The surface that this nanobody covered on the endoribonuclease YbeY, from Actinomycetota, was a largely hydrophobic patch of strands and neighbouring loops, dotted with acidic side chains and bordered by a helix.

Target sequence: MFVADEQSEVDIPVDHYGALSRYVLETEGVTGDVEFALLFVDEPVMADLNQTHMGKSGPTDVLAFPIDDDLGQVGRSPDGGSRRPATRDPVAMPGPRLLGDVVVCPTVASSNAAGNKGSYPHHDGSTRAEIDLLVVHGILHVLGHDHAEPGEEAIMKAAERRLLDGFAQRSGGDSR

Starting nanobody: EVQLVESGGGLVQAGGSLRLSCVASGISISGGYFAWYRQPPGNERDWVATIGVYWKKYADSVKGRFTVSRDNAKNTLYLQMNSLEPEDTATYYCWDYKARIWGQGTLVTVSS

Predicted starting complex, target first:
Amino acid sequence: MFVADEQSEVDIPVDHYGALSRYVLETEGVTGDVEFALLFVDEPVMADLNQTHMGKSGPTDVLAFPIDDDLGQVGRSPDGGSRRPATRDPVAMPGPRLLGDVVVCPTVASSNAAGNKGSYPHHDGSTRAEIDLLVVHGILHVLGHDHAEPGEEAIMKAAERRLLDGFAQRSGGDSR
Amino acid sequence: EVQLVESGGGLVQAGGSLRLSCVASGISISGGYFAWYRQPPGNERDWVATIGVYWKKYADSVKGRFTVSRDNAKNTLYLQMNSLEPEDTATYYCWDYKARIWGQGTLVTVSS
Repeated sequence: MFVADEQSEVDIPVDHYGALSRYVLETEGVTGDVEFALLFVDEPVMADLNQTHMGKSGPTDVLAFPIDDDLGQVGRSPDGGSRRPATRDPVAMPGPRLLGDVVVCPTVASSNAAGNKGSYPHHDGSTRAEIDLLVVHGILHVLGHDHAEPGEEAIMKAAERRLLDGFAQRSGGDSR
Repeated sequence: EVQLVESGGGLVQAGGSLRLSCVASGISISGGYFAWYRQPPGNERDWVATIGVYWKKYADSVKGRFTVSRDNAKNTLYLQMNSLEPEDTATYYCWDYKARIWGQGTLVTVSS
């Protein structure tokens, strides 16, 4: 797993986001030697990525670039529904197996944070709470979650809340 | 219909340099994830380098000597190989992570 902070506008605790990302991947049943990249970029870099890869002008708060779409189609239900791993090469190639990348623009996240207060139970309107949500959201997209349909959106939102609550219990508290 | 074609292999003296090309057709490389692998004679395929959307990674054995890059206008990936050693002798392949396809390979022979 690779976490890089390529901007200076917002203080980013990279160790926190490394731990959050690892927690999400492990909790969602991602095992073995897989690689995932989380990047924090400034608005000009995000605007360039958004234009190049999405055909949209201006920066956005998060972009996700999944590599292995089979993982997302099969992988998970947040509520313990039936699941099976995506069928893919059973034989591992040497070198990294990449899940994908998540790119976050902390400046845009900061602008949106107050308006997103309460998006999960302990989202206090802070930039940290908003970036936590965007990182989890981006990872779920890399794992193949989608929110184009109402049922998918509800499943994805439930997974986000479960993961954010579970992480807060492990990292921010004692026995909970 | 997605196809990768490697070229630029050949015979080179130790300490020399060589640039490999991987031309993609049927897809654009600008948003893709690609790797170079190599297969030494009589051995299994080894990972060399990976190029993502925003980042690059290298095997420890080639770090500092090899550089992966892309030219979006030519729809081509490159592997620049400097300070070549006899153990770099292999058939070099490019790999598309999303399409899960290999190129045909190009042979590099490094003489001592």

Residues are numbered sequentially along each chain, without an antibody numbering scheme. Every structure here was computed, and every gain or loss in binding reflects a model's judgement of the predicted interface rather than a measurement. Each step made one or more replacements in the parent, the best design up to that point.

## Step 1: positions 53 and 55

The first step combined p.Val53Leu and p.Trp55Phe in CDR2. Val53 had rested on the target's Phe65, while Trp55 had lain against target Ala37 and Leu98 and hydrogen-bonded to Asp101. Think of the pair as neutral for predicted binding; the parent was kept. Leu53 only grazed target Asp101, and Phe55 packed against target Glu35 and Leu98. A phenyl ring cannot donate the indole's hydrogen bond, so that bond was either dispensable here or compensated for.

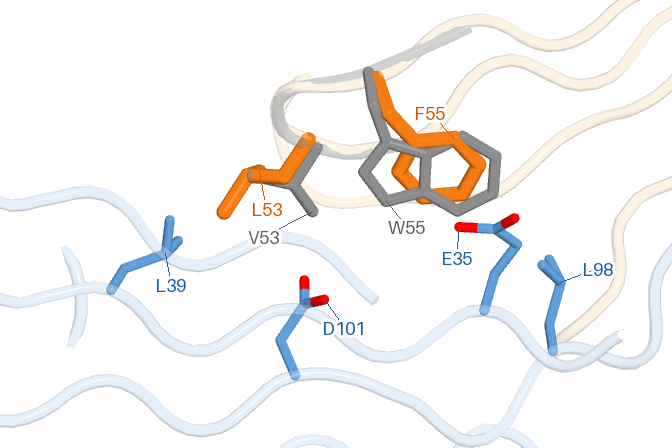
The replacements p.Trp55Phe and p.Val53Leu, with the old binder laid onto the new pose, show old side chains in gray, new ones in orange and target Glu35, Leu39, Leu98 and Asp101 in blue. Only one of the repeated predictions is pictured each time, with dashes for its possible hydrogen bonds; the discussion ignores those that don't recur across predictions.

## Step 2: position 54

Next came p.Tyr54Phe, at a CDR2 residue that had touched the target's Leu39 and Val45. Following this replacement, the nanobody was predicted to bind far more tightly, and it became the parent. Phe54 settled among target Leu39, Leu49, Phe65, Asp101 and Val103. Burying a hydroxyl without a good partner is costly, so removing it probably let the ring enter this mostly nonpolar pocket.

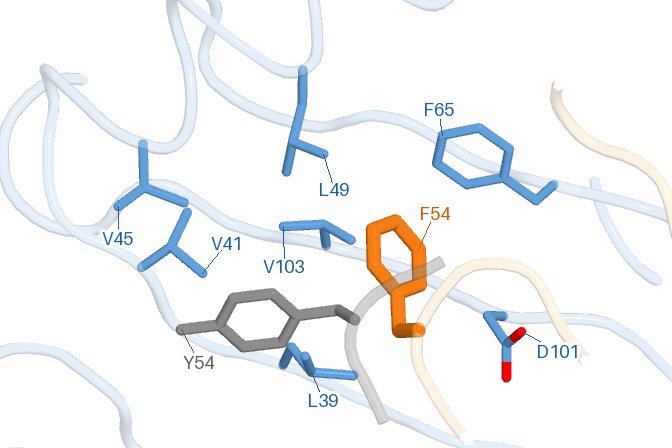
The replacement p.Tyr54Phe is shown with target Leu39, Val45, Leu49, Phe65, Asp101 and Val103.

## Step 3: positions 30 and 50

This step paired p.Ser30Tyr in CDR1 with p.Thr50Lys in CDR2. Ser30 had brushed Thr52 and His53 on the target's helix, and Thr50 had packed against target Leu98. Against YbeY, the pair made for a worse predicted binder and was dropped. Tyr30 still only brushed the helix, while Lys50 formed a salt bridge with target Glu35. The pose shifted, however, and the binder lost Tyr37's hydrogen bond to the backbone of target Pro94, Phe54's packing on target Asp101 and Trp55's on target Glu35. The new ion pair apparently did not repay that disturbance.

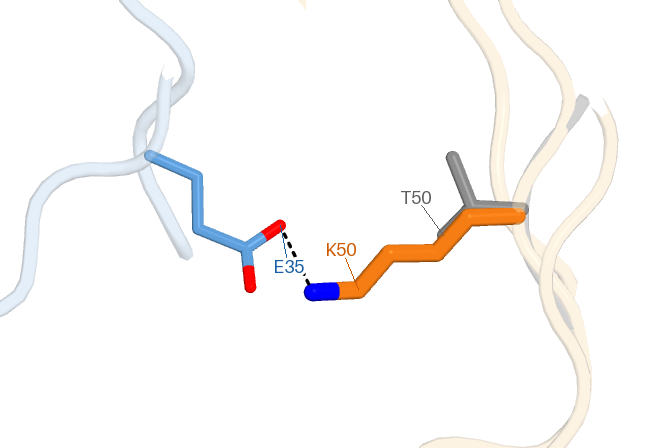
The replacement p.Thr50Lys is shown with target Glu35, the old binder laid onto the new pose.

## Step 4: positions 33 and 97

Two changes were made: p.Tyr33Arg in CDR1 and p.Tyr97Val in CDR3. Tyr33 had packed against target Phe65, Ile67, Leu98 and Asp101, hydrogen-bonding to Asp101 and the Phe65 backbone. Tyr97 had also leaned on target Leu98. The predicted outcome was a steep decline, and the parent stayed. The model could not place this variant reliably, plausibly because two aromatic rings had been taken from the same leucine.

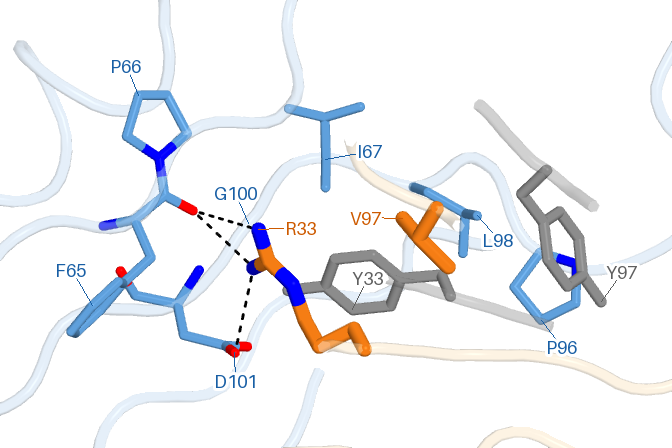
The replacements p.Tyr33Arg and p.Tyr97Val are shown with target Phe65, Ile67, Leu98 and Asp101.

## Step 5: positions 53 and 100

Here p.Val53His accompanied p.Arg100Glu in CDR3. Val53 had sat on target Phe65, and Arg100 had lain near the like charge of target Arg84. Think of these as a downgrade to predicted binding; neither was kept. His53 still packed on target Phe65, but Glu100 found no lasting partner. Relieving the apparent repulsion was not enough, perhaps because that target loop also carries acidic residues, or because histidine was too polar for its site.

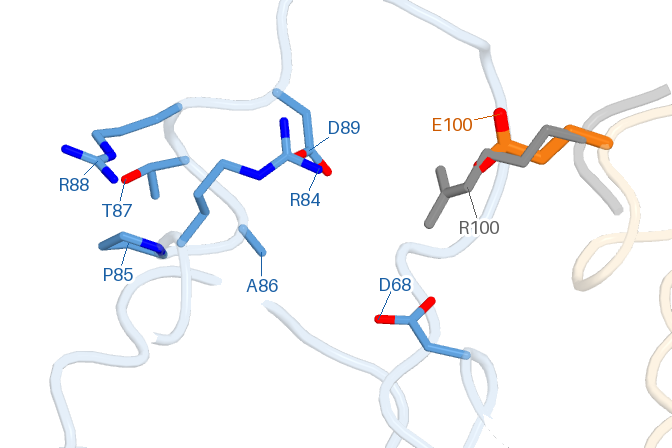
The replacement p.Arg100Glu is shown with target Asp68, Arg84, Arg88 and Asp89.

## Step 6: positions 31 and 97

The replacements were p.Gly31Ile, in CDR1, and p.Tyr97Asp. Gly31 had just reached the target's His53, and Tyr97 had covered target Leu98. Following them, the nanobody was expected to bind far less tightly, and the parent stood. No trustworthy pose emerged. A carboxylate is a poor substitute for a ring beside a leucine, though the isoleucine may have contributed too.

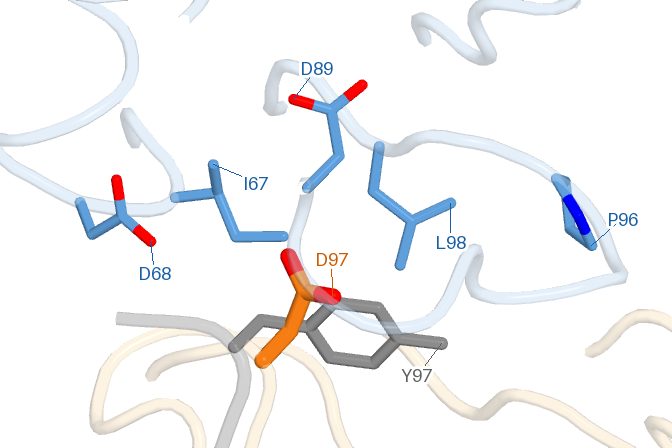
The replacement p.Tyr97Asp is shown with target Ile67, Asp68, Pro96 and Leu98.

## Step 7: position 99

This step tried p.Ala99Val, at a CDR3 residue with no consistent target contact. Against the target, it made for an essentially unchanged binder in the prediction, so the parent remained. Val99 found no steady contact either. The neighbouring Lys98 lost its salt bridge to target Asp69, which suggested that this bridge contributed little.

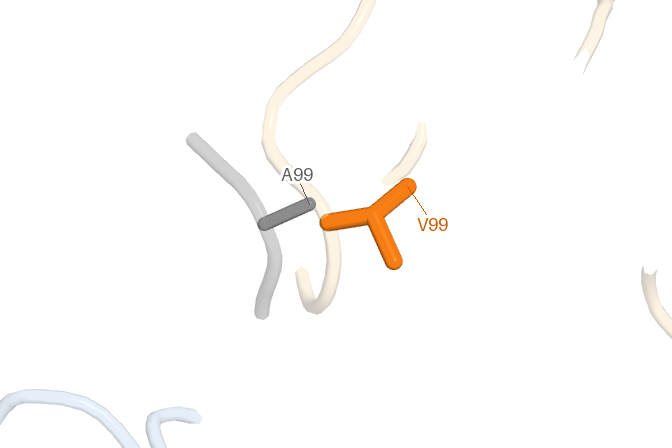
The replacement p.Ala99Val is shown, with no target residue near enough to be drawn.

## Step 8: positions 55 and 98

The binder received p.Trp55Phe and, in CDR3, p.Lys98Thr. In this parent, Trp55 had packed on target Glu35 and Leu98 and hydrogen-bonded to Asp101, while Lys98 had lain along target Ile67 and paired with Asp69. The computed outcome was a sharp decline, and both were discarded. The model gave no dependable pose. Since Phe55 had been tolerated in step 1, the cause may have been the threonine, the combination or the different CDR2 background.

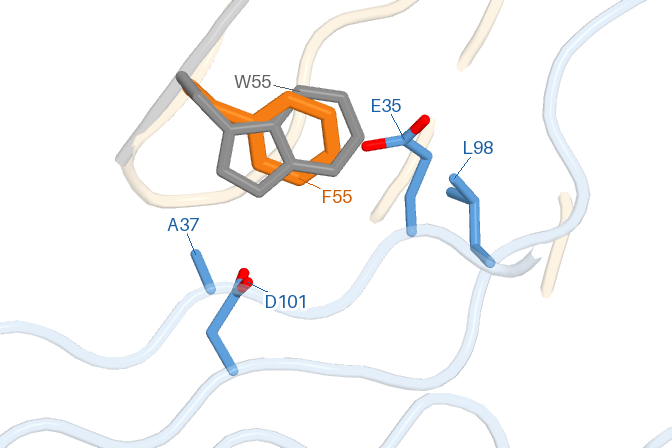
The replacement p.Trp55Phe is shown with target Glu35, Ala37, Leu98 and Asp101, the variant laid onto the earlier design's pose.

## Step 9: positions 30 and 31

Two neighbours changed together, through p.Ser30Asp and p.Gly31Leu. Ser30 had skimmed target Thr52 and His53, and Gly31 only the histidine. Think of the pair as an upgrade to predicted binding; it became the parent. Asp30 barely reached target Thr52, whereas Leu31 packed against target Thr52, His53 and Phe65. Filling the space beside the helix with a hydrophobic side chain was the likelier explanation, although neither replacement was tested alone.

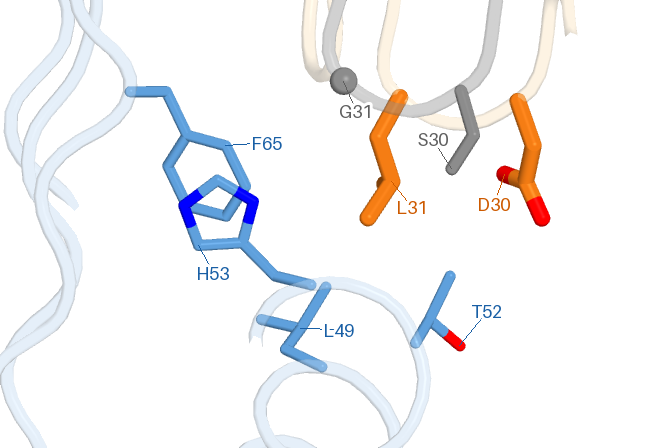
The replacements p.Gly31Leu and p.Ser30Asp are shown with target Leu49, Thr52, His53 and Phe65.

## Step 10: positions 53 and 100

This step joined p.Val53Ile with p.Arg100Lys. By now Val53 had only slight contact with target Phe65 and Asp101, and Arg100 lay against target Leu71 and Pro90. Following these replacements, the nanobody was predicted to bind more tightly, and both were carried forward. Ile53 packed on target Phe65, Lys100 formed a salt bridge with target Asp68, and Trp55 gained contact with target Phe2. The extra carbon, the ion pair or both could have helped.

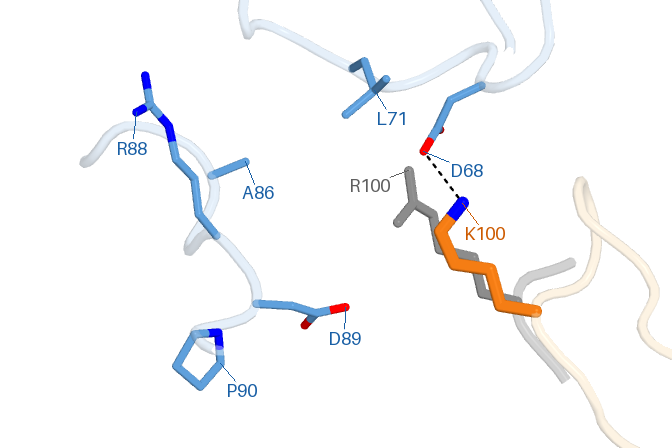
The replacement p.Arg100Lys is shown with target Asp68, Leu71, Asp89 and Pro90.

## Step 11: positions 97 and 98

Together, p.Tyr97Lys and p.Lys98Tyr swapped adjacent side chains. Tyr97 had rested on target Leu98, and the binder's Lys98 had lightly touched target Pro66, Ile67 and Asp69. Against YbeY, the swap made for a much poorer predicted binder and was rejected. Its pose was too uncertain to interpret. Adjacent side chains often point in different directions, so the relocated ring probably could not do its old job.

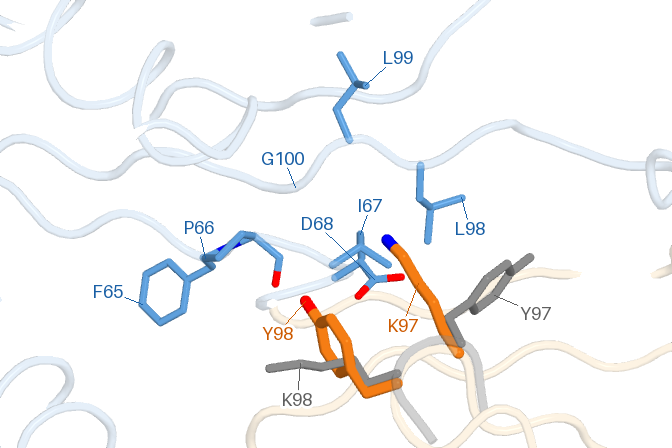
The replacements p.Lys98Tyr and p.Tyr97Lys are shown with target Pro66, Ile67, Asp68 and Leu98, the variant laid onto the earlier design's pose.

## Step 12: position 33

A single change was made: p.Tyr33Val. The tyrosine had packed on target Ile67, Leu98 and Asp101 and hydrogen-bonded to that aspartate. The modelled outcome was a large decline, leaving the parent in place. Val33 reached only target Ile67, and Phe54 lost its contact with target Phe65. Valine was presumably too short to span the site, and it had no donor for the carboxylate.

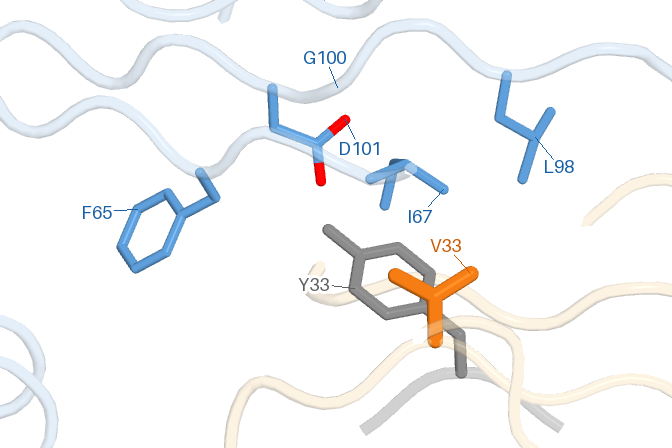
The replacement p.Tyr33Val is shown with target Phe65, Ile67, Leu98 and Asp101.

## Step 13: position 54

Next was p.Phe54Pro, at the ring enclosed by target Leu39, Leu49, Phe65, Asp101 and Val103. Think of it as a major downgrade to predicted binding; it was not retained. The model could not settle on a pose. Proline would leave the pocket largely empty and might also have distorted CDR2.

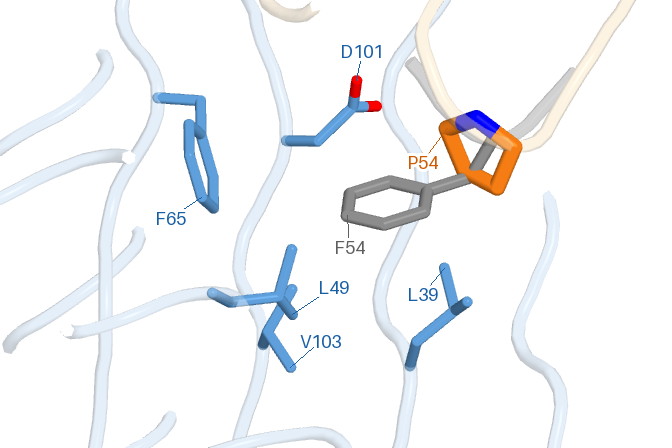
The replacement p.Phe54Pro is shown with target Leu39, Leu49, Phe65, Asp101 and Val103, the variant laid onto the earlier design's pose.

## Step 14: positions 31 and 33

Here p.Leu31Ile came with p.Tyr33Met. Leu31 had packed on target Thr52 and His53, and Tyr33 had spanned target Ile67, Leu98 and Asp101. Following the pair, the nanobody was expected to bind much more weakly, so the parent was kept. No reliable placement was found. Methionine lacks both the ring and the hydroxyl, but isoleucine's branching near the backbone could also have hurt.

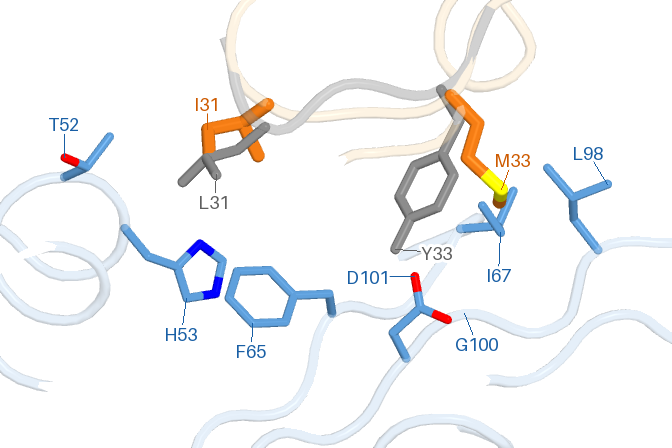
The replacements p.Tyr33Met and p.Leu31Ile are shown with target Thr52, His53, Ile67, Leu98 and Asp101, the variant laid onto the earlier design's pose.

## Step 15: positions 54 and 97

This step introduced p.Phe54Leu and p.Tyr97Leu. Phe54 had filled the pocket around target Phe65 and Val103, and Tyr97 had covered target Leu98. Against the target, they made for a far worse predicted binder and were set aside. Leu54 touched target Leu39 and Val45, as the original tyrosine had, and Leu97 merely grazed target Ile67. Trp55 gained packing on target Asp101, while the binder's Lys57 lost its packing on target Glu35. Hydrophobicity without the rings' reach and shape seemed insufficient.

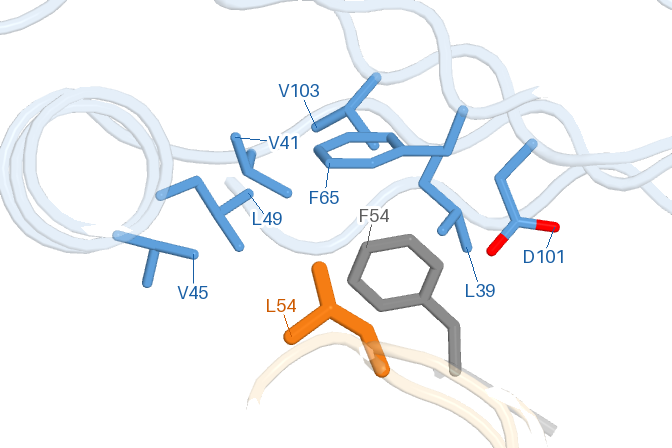
The replacement p.Phe54Leu is shown with target Leu39, Val45, Leu49, Phe65 and Val103.

## Step 16: positions 33 and 54

Two changes were made: p.Tyr33Val and p.Phe54Tyr. Both old rings had packed on target Asp101, with Tyr33 also reaching target Ile67 and Leu98, and Phe54 the pocket by target Leu39. The predicted outcome was a severe decline, and the parent was unchanged. No credible pose resulted, consistent with steps 2 and 12, where Tyr54 and Val33 had each been the much poorer option.

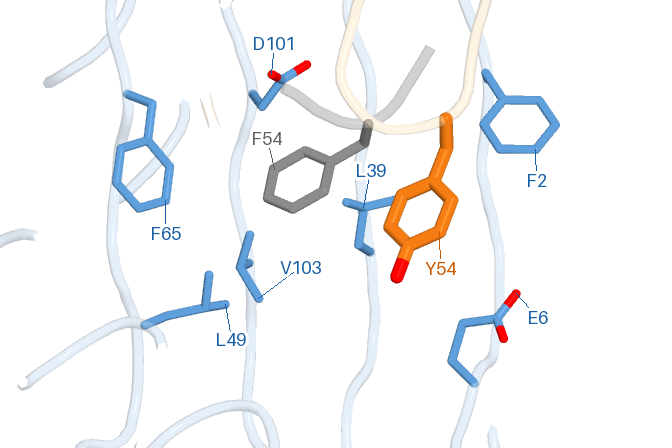
The replacement p.Phe54Tyr is shown with target Leu39, Leu49, Phe65, Asp101 and Val103.

## Step 17: positions 33 and 54

Here p.Tyr33Trp was paired with p.Phe54Leu. Tyr33 had hydrogen-bonded to target Asp101 beside Ile67 and Leu98, and Phe54 had occupied its pocket. Think of these as a large downgrade to predicted binding; neither was adopted. Trp33 kept the hydrogen bond and packing and added target Phe65 and Pro66, while Trp55 gained target Ala37. Leu54, however, touched only target Leu39. The vacated pocket was the likelier cause, so tryptophan's own merit remained unresolved.

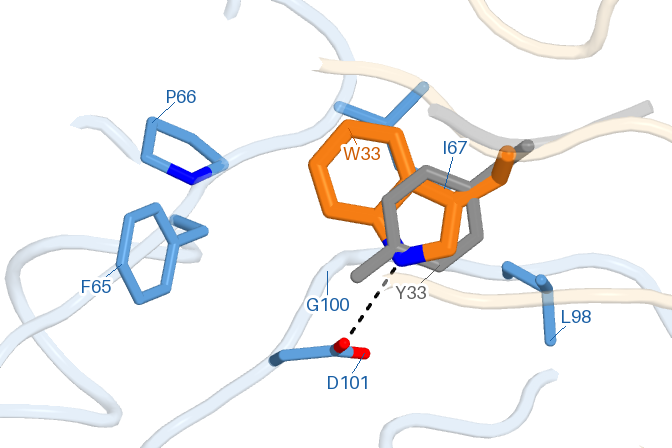
The replacement p.Tyr33Trp is shown with target Phe65, Pro66, Ile67, Leu98 and Asp101.

## What the target wanted

The best design came from step 10 and carried p.Ser30Asp, p.Gly31Leu, p.Val53Ile, p.Tyr54Phe and p.Arg100Lys. It had a confidently modelled interface and was predicted to bind far better than the start.

Final nanobody: EVQLVESGGGLVQAGGSLRLSCVASGISIDLGYFAWYRQPPGNERDWVATIGIFWKKYADSVKGRFTVSRDNAKNTLYLQMNSLEPEDTATYYCWDYKAKIWGQGTLVTVSS

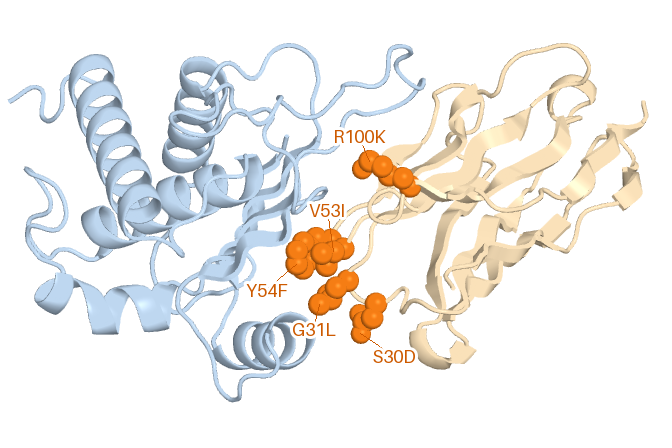
The whole final complex is shown with the target in pale blue, the binder in pale orange and the side chains that differ from the start as orange spheres.

The predictions favored an aromatic core, with the clearest evidence at two binder positions. Phe54 supplied a ring without a hydroxyl for the pocket at target Leu39, Leu49, Phe65 and Val103, and Tyr33 combined packing on target Ile67 and Leu98 with a hydrogen bond to Asp101. The binder's Tyr97, Trp55 and Thr50 also surrounded target Leu98. Every variant lacking Tyr97 fared far worse, though each had a second replacement.

Around that core, the favored pairs of replacements put leucine at binder position 31 against the target's helix, isoleucine at 53 against target Phe65, and lysine at 100 beside target Asp68. The binder's Lys57 paired with target Glu35, and its Tyr37, Trp47, Trp95 and Trp102 covered the target loop from Met93 to Pro96, but none of these was varied.

The predictions argued against shrinking the core rings or trading them for charged side chains, against a hydroxyl at position 54, and against gaining a salt bridge at the expense of the established packing.